The target is a STAS domain-containing protein from Streptacidiphilus, and the sequence used here may represent just one domain of it. The binding site combines its N-terminal strand with one face of a nearby helix.

Target sequence: MVFSIARDACAIVVVTVHGPLTVDNRPVLCRAVDDELRLHAARVVVDFGDGELGPVDVSTALRIERMCRGRATACALVTGDRDRLRQALADNAADGYGPVIATNLAAALAPARAAGLPPT

The binder is a nanobody of 126 residues.

Starting design: QVQLVESGGGLVQAGDSLRLSCAASGRTSGTSVAGWFRQALGKEREFVAVIFLESGVAYYTDSVKGRFTISRDNAKNTVYLQMNSLKPEDTAVYYCARASEVPFYGDRPTIEGDYWGQGTQVTVSS

The two are predicted to dock like this:
């Protein structure tokens, strides 16, 4: 199992990454998330867990954030390697705000005010 | 805590259609995904289809794409499998399942059910 997707009754989508993403499975993950976004996901959370992030994991996080931003959907990222995601987001976005980056899933599921994005 | 009851199986000829139903009762609040597996005699269970109950997004195993459609009626807590253009190879006991997520093994979605029904027999004669 490389990743799993859940969508609860509140339309919160959680993607759990169980192992390093590859160039072969990244498009599958992104397509599955896009399907949920087209059907009006209220929030997308991508949980990479505590492991080290590979380059495909980082590029996937950036792509998912961009997809969510394009639909005004809140995005949160969960990782034990927050500095790597912060650096990648800073290198690829200059607008001074972005997704919540949390170390655990509970923090990422907190209300939108904690996410740092305006409600839509 | 969730009970699942399948219905709609039977004996049909190749080319026929059947509609399976899976009615859920009990506390369904933790089950956001529903699906179907099948098991032919002497074989392992095979993933057939899965649906996100809230969104309606669905995935299918390759051998049933274009012939089978999974759907749901959330008001009735019921999931359906419409099976068209049935083939003898579709002969199996069909099980419904409910779970909280859709796992992906590579590019292959499935369902790893927290709750399972008792199964309904579908037999397709040539």
């Amino acid at each position: 199992m490389v990743f799993s997707i859940a969508r609860d009754a509140c339309a919160i989508v959680v993607v759990t990454v169980h192992g390093p993403l590859t160039v072969d499975n990244r498009p599958v993950l992104c397509r599955a998330v896009d399907d949920e976004l087209r059907l009006h996901a209220a929030r997308v959370v991508v949980d990479f867990g505590d492991g080290e992030l590979g380059p495909v994991d980082v590029s996937t996080a950036l792509r998912i954030e961009r997809m969510c931003r394009g639909r005004a959907t809140a995005c949160a990222l969960v990782t034990g390697d927050r500095d790597r995601l912060r650096q990648a987001l800073a290198d690829n976005a200059a607008d001074g705000y972005g997704p919540v980056i949390a170390t655990n899933l509970a923090a990422a599921l907190a209300p939108a005010r904690a996410a740092g994005l305006p409600p839509t | 805590q969730v009970q699942l009851v399948e219905s709609g199986g039977g004996l049909v000829q190749a080319g026929d259609s059947l509609r399976l139903s899976c009615a859920a009762s009990g506390r369904t609040s933790g089950t956001s995904v529903a699906g179907w597996f099948r098991q032919a005699l002497g074989k392992e269970r095979e993933f057939v289809a899965v649906i996100f109950l809230e969104s309606g997004v669905a995935y299918y195993t390759d051998s049933v794409k274009g012939r089978f459609t999974i759907s749901r009626d959330n008001a009735k807590n019921t999931v359906y499998l419409q099976m068209n253009s049935l083939k003898p190879e579709d002969t199996a006991v069909y099980y419904c399942a409910r779970a909280s997520e859709v796992p992906f093994y590579g590019d292959r979605p499935t369902i790893e059910g927290d709750y399972w029904g008792q199964g309904t027999q579908v037999t397709v004669s040539s």

Every structure and outcome here is a prediction from modelled complexes, and none is measured. Residues are numbered sequentially along each chain, without an antibody numbering scheme.

At the start, the binder's CDR3 loop makes backbone hydrogen bonds along the target's strand, CDR2 spans strand and helix, and CDR1 reaches target Arg7. Each variant is made from the running best, initially the starting design, and compared with it.

## Variant 1

Problem: How would you characterise the impact of Ser55Gln+Val57Lys on the bound state?

Solution: The modelled bound state is greatly destabilised. In the starting CDR2, Ser55 hydrogen-bonds to target Glu36 and touches Arg7 and Leu39, while binder Val57 rests against target Asp35 and Glu36. The variant has no reliable pose. Lysine might seem suited to this acidic patch, but the longer side chains may crowd it, and neither mutation can be blamed separately.

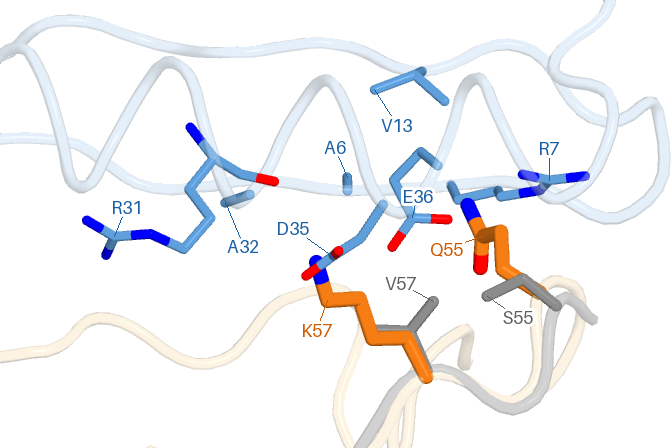
Ser55Gln+Val57Lys laid onto the earlier pose, with old side chains in gray, new ones in orange and target residues, including Arg7, Asp35 and Glu36, in blue. Each close-up shows one of several predicted models, with close polar atoms joined by dashes; only those that persist from model to model count as bonds in the text.

## Variant 2

Problem: Does Glu54Arg leave the binder's affinity intact?

Solution: No, predicted affinity drops steeply. Glu54 in CDR2 forms a salt bridge with target Arg7 and lies against Ala9 and Ala11. With arginine there, the binder cannot be placed with confidence, plausibly because two positive side chains now face each other.

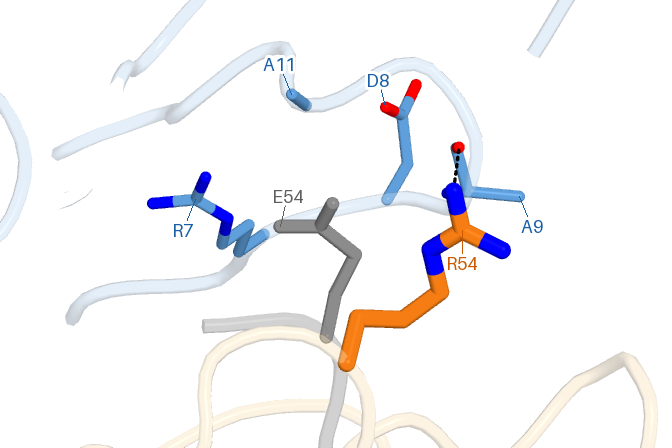
Glu54Arg with target Arg7, Asp8, Ala9 and Ala11.

## Variant 3

Problem: How does Phe52Lys+Ser55Ala compare with the running best in affinity?

Solution: It is predicted to fall far short. Phe52 in CDR2 covers target Ile5, Ala6 and Arg7, and binder Ser55 hydrogen-bonds to target Glu36. No convincing complex emerges after the change. Lysine brings positive charge near Arg7 and alanine lacks serine's hydroxyl, so either or both could be responsible.

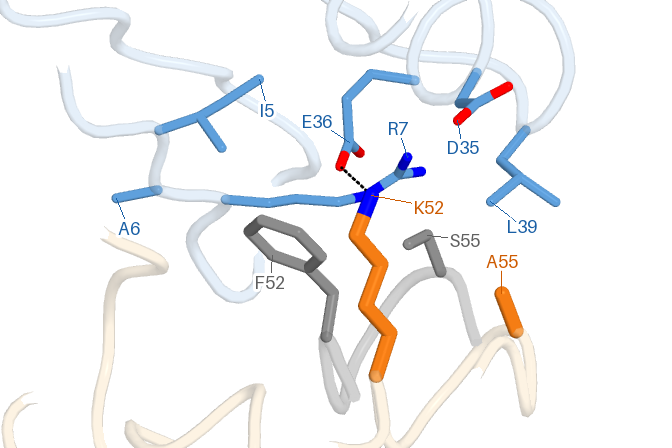
Phe52Lys+Ser55Ala with target Ile5, Ala6, Arg7 and Glu36.

## Variant 4

Problem: Ser32Gly+Val102Phe would impair recognition of the target. True?

Solution: True, predicted recognition is severely impaired. Ser32 in CDR1 hydrogen-bonds to the backbone of target Arg7, and Val102 in CDR3 pairs backbone to backbone with target Ile5. The variant's placement is uncertain. Glycine may loosen CDR1, or the bulky ring may disturb the strand pairing.

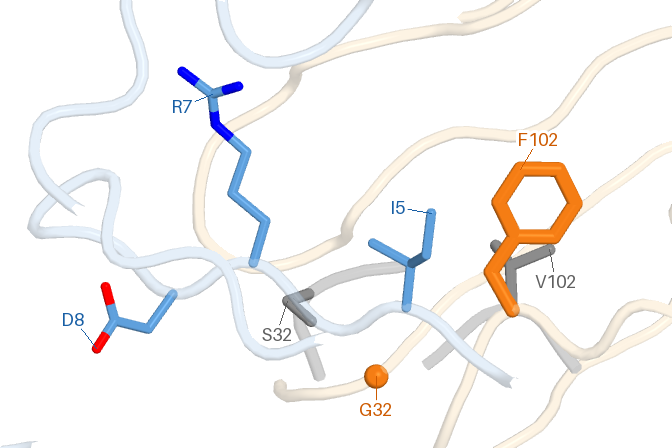
Ser32Gly+Val102Phe with target Ile5, Arg7 and Asp8.

## Variant 5

Problem: Would one expect Ser32Asp to bind less well than the running best?

Solution: No, better binding is predicted. This CDR1 residue trades its hydrogen bond to the backbone of target Arg7 for packing against target Asp8. A negative charge near Arg7 might help, but no salt bridge appears, and contact between two aspartates does not readily explain the gain. Ser32Asp is carried forward.

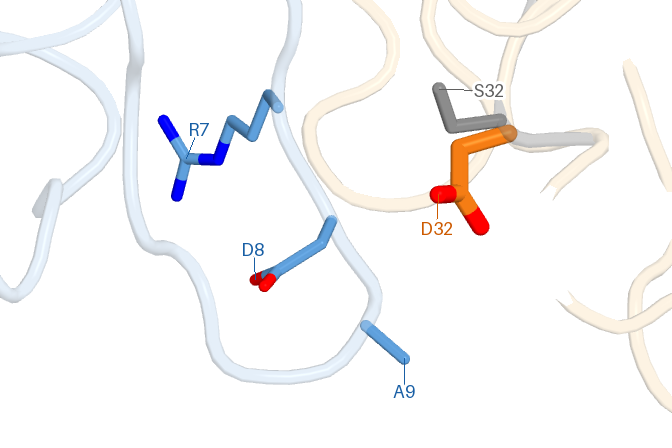
Ser32Asp with target Arg7, Asp8 and Ala9.

## Variant 6

Problem: What impact does Phe52Ile+Pro103Leu have on the bound state?

Solution: The modelled bound state is stabilised. In the running best, Phe52 of CDR2 touches target Ile5, Ala6, Arg7 and Glu36, whereas the smaller isoleucine touches only Arg7. In CDR3, leucine lies against target Met1 as proline does.

The contacts alone do not account for the improvement. Leucine may free the backbone or offer methionine a better hydrophobic partner, or isoleucine may fit more easily. Both mutations join Ser32Asp in the running best, with their separate contributions unknown.

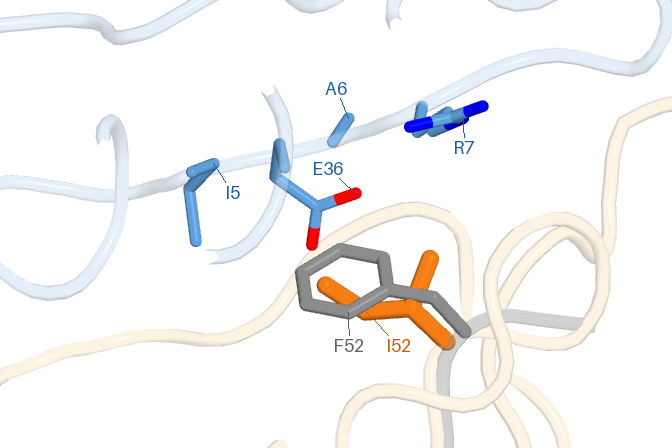
Phe52Ile with target Ile5, Ala6, Arg7 and Glu36.

## Variant 7

Problem: Does Tyr59Asp+Tyr105Phe leave affinity intact?

Solution: No, predicted affinity falls sharply. Tyr59 in CDR2, hydrogen-bonded to target Asp35 in the starting design, now only grazes Ala32 and Asp35. Tyr105 in CDR3 rests on target Met1. The variant yields no dependable pose. Its new aspartate may be repelled by the acidic helix face, though removing the hydroxyl from binder Tyr105 could also matter.

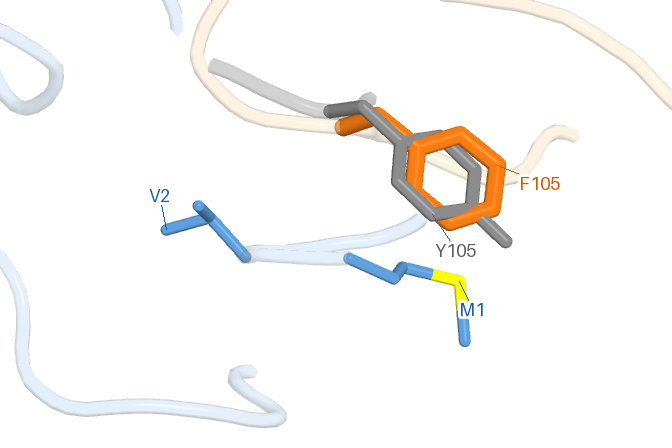
Tyr105Phe laid onto the earlier pose, with target Met1 and Val2.

## Variant 8

Problem: How does the affinity of Tyr59Asp+Asp107Asn compare with that of the running best?

Solution: It falls far short in the prediction. Binder Tyr59 only brushes target Ala32 and Asp35, and Asp107 in CDR3 scarcely reaches target Val28, yet replacing them leaves no trustworthy pose. Such light contacts explain little. Tyr59Asp is shared with the previous variant, which makes repulsion from target Asp35 a reasonable suspicion, but neither variant isolates it.

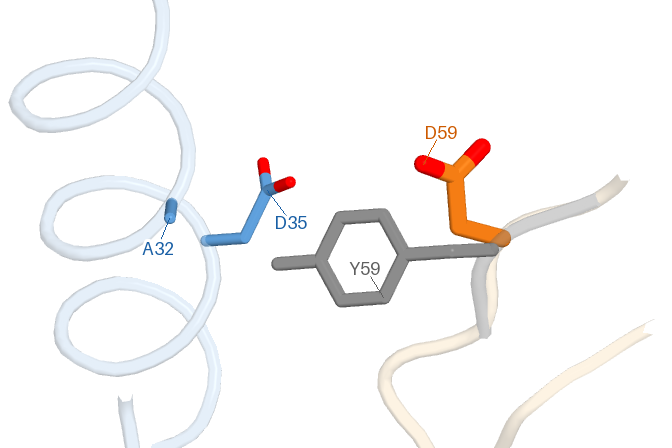
Tyr59Asp laid onto the earlier pose, with target Ala32 and Asp35.

## Variant 9

Problem: Phe104Leu would impair recognition of the target. True?

Solution: True, recognition is predicted to suffer greatly. Phe104 in CDR3 makes backbone hydrogen bonds with target Val2 and Phe3, and nestles against Phe3, Ile5 and Val28. Leucine keeps the hydrogen bonds and the Phe3 contact but loses Ile5 and Val28, and the binder shifts. This hydrophobic patch between strand and helix seems to need the reach and flat surface of the ring.

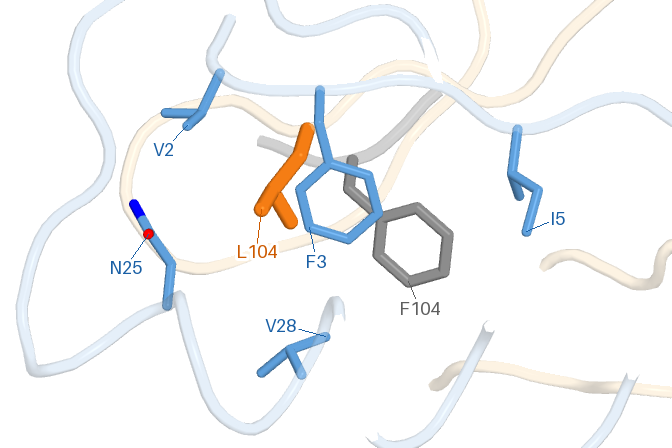
Phe104Leu with target Val2, Phe3, Ile5 and Val28.

## Variant 10

Problem: Would one anticipate weaker binding from Glu54Tyr+Leu103Tyr than from the running best?

Solution: No, comparable binding is predicted. Binder Tyr54 keeps glutamate's contacts with target Arg7, Asp8 and Ala9, but loses Ala11 and the salt bridge. Binder residue 103 moves from target Met1 to Ser4 and His18. Elsewhere, binder Ile52 and Val57 lose touch with target Arg7 and Glu36, respectively.

The salt bridge may be dispensable, or the new contacts may offset the losses. Neither mutation is kept.

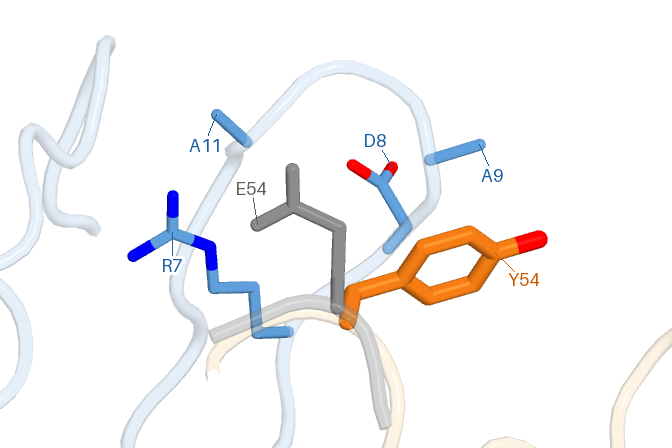
Glu54Tyr with target Arg7, Asp8, Ala9 and Ala11.

## Variant 11

Problem: How would you describe the effect of Glu54Asp on the bound state?

Solution: The modelled bound state is about as stable as before. The shorter CDR2 side chain no longer reaches target Ala11, but retains the salt bridge to Arg7 and the packing against Arg7, Asp8 and Ala9. Either acid appears to suit this spot, and the running best keeps Glu54.

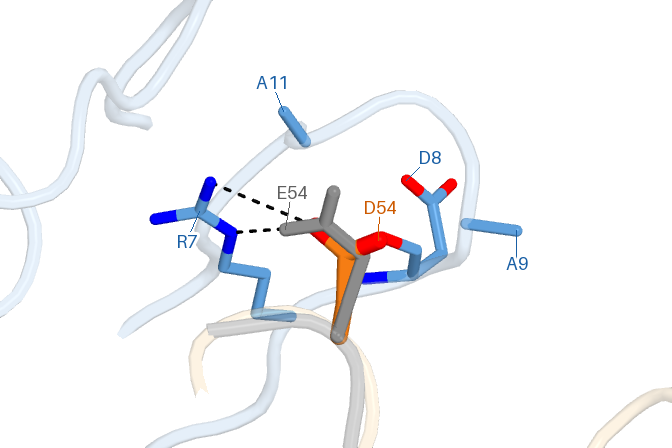
Glu54Asp with target Arg7, Asp8, Ala9 and Ala11.

## Variant 12

Problem: Does Glu101Thr leave the binder's affinity intact?

Solution: Yes, predicted affinity is essentially intact. Glu101 in CDR3 hydrogen-bonds to target Ser4 and lies against Ser4 and Ala6. Threonine retains only Ala6, while binder Asp32 gains contact with target Arg7. The hydrogen bond may be worth little, since water competes for such polar groups, or the new contact may compensate. The running best keeps Glu101.

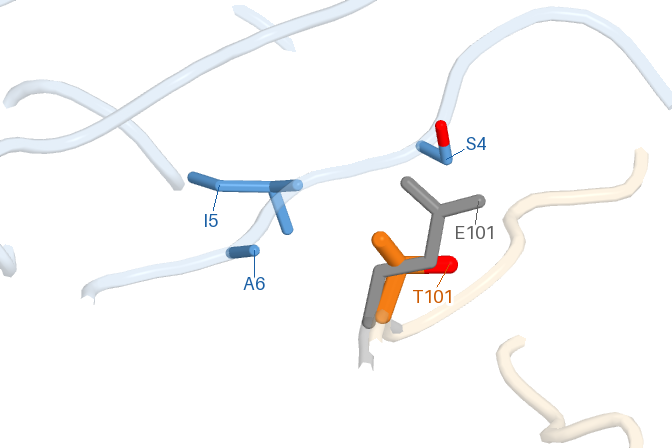
Glu101Thr with target Ser4, Ile5 and Ala6.

## Variant 13

Problem: Where does Tyr59Ser+Tyr105Thr stand against the running best in affinity?

Solution: Its predicted affinity is far lower. Small polar residues replace binder Tyr59, which skims target Ala32 and Asp35, and binder Tyr105, which covers target Met1. No reliable complex results. Since no charge is added, repulsion cannot explain every loss involving Tyr59. One or both rings may matter for packing or loop shape.

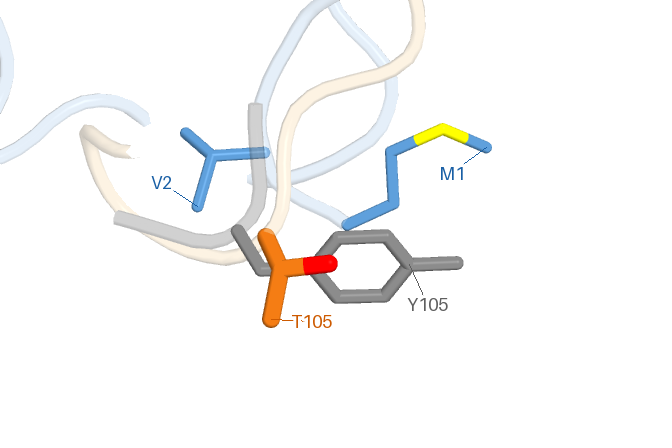
Tyr105Thr laid onto the earlier pose, with target Met1 and Val2.

## Variant 14

Problem: Phe104Ser would impair recognition of the target. True?

Solution: True, predicted recognition is much poorer. Serine removes the CDR3 ring that lies against target Phe3, Ile5 and Val28, and the binder has no well-defined placement. Serine could in principle make the same backbone hydrogen bonds, so this result, like Phe104Leu, points to the side chain's hydrophobic packing.

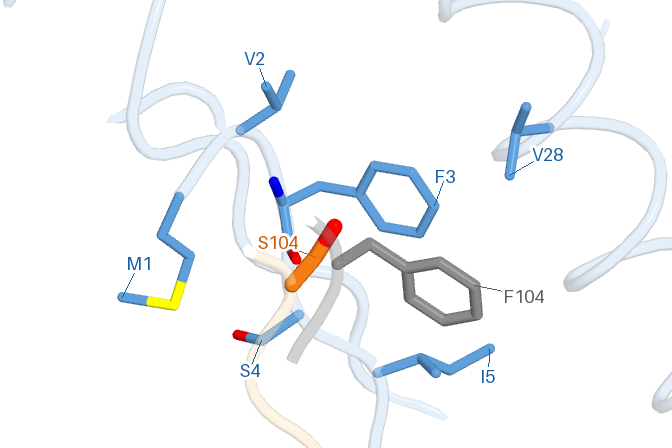
Phe104Ser laid onto the earlier pose, with target Phe3, Ile5 and Val28.

## Variant 15

Problem: Would one expect Asp32Thr to bind less well than the running best?

Solution: No, similar binding is expected. Asp32 in CDR1 rests against target Asp8, while threonine makes only glancing contact with Ala6, Arg7 and Asp8. Binder Ile52 also loses target Arg7, and binder Glu54 loses target Asp8. Negative charge thus seems unnecessary at position 32, though the contacts do not show why these losses are tolerated. The mutation is not kept.

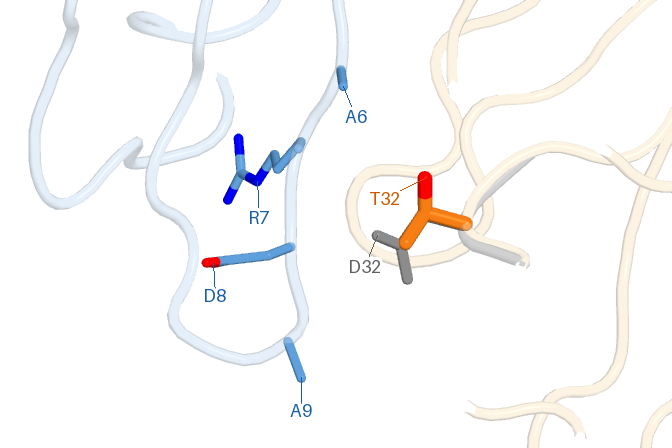
Asp32Thr with target Ala6, Arg7, Asp8 and Ala9.

## What this target wants

The overall best design is Ser32Asp+Phe52Ile+Pro103Leu. It is predicted to bind far better than the starting design, and its interface is modelled with confidence.

Final design: QVQLVESGGGLVQAGDSLRLSCAASGRTSGTDVAGWFRQALGKEREFVAVIILESGVAYYTDSVKGRFTISRDNAKNTVYLQMNSLKPEDTAVYYCARASEVLFYGDRPTIEGDYWGQGTQVTVSS

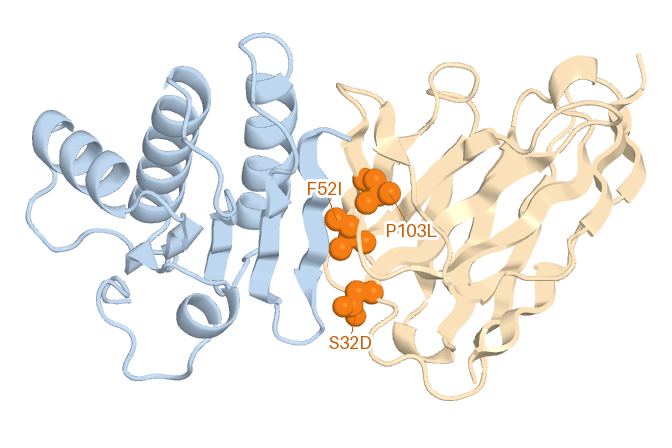
The whole final complex, with the target in pale blue, the binder in pale orange and the side chains of Ser32Asp+Phe52Ile+Pro103Leu as orange spheres.

The predictions favor a CDR3 that pairs with the target's N-terminal strand through the backbones of Val102 and Phe104. The clearest side-chain preference is for phenylalanine at 104, spanning target Phe3, Ile5 and Val28. Beside it, binder Leu103 and Tyr105 provide hydrophobic surface for target Met1.

In CDR2, the favored design sets hydrophobic Ile52 and an acid at 54 against target Arg7, with compact Ser55 and Val57 facing the helix. There is some latitude: binder position 54 accepts glutamate or aspartate, 32 accepts aspartate or threonine, 101 accepts glutamate or threonine, and tyrosines at 54 and 103 are tolerated together.

The predictions argue directly against arginine at binder position 54 and leucine or serine at 104. On the less certain evidence of paired mutations, they also discourage lysine at 52, long side chains at 55 and 57, glycine at 32 combined with phenylalanine at 102, and replacing Tyr59 or Tyr105.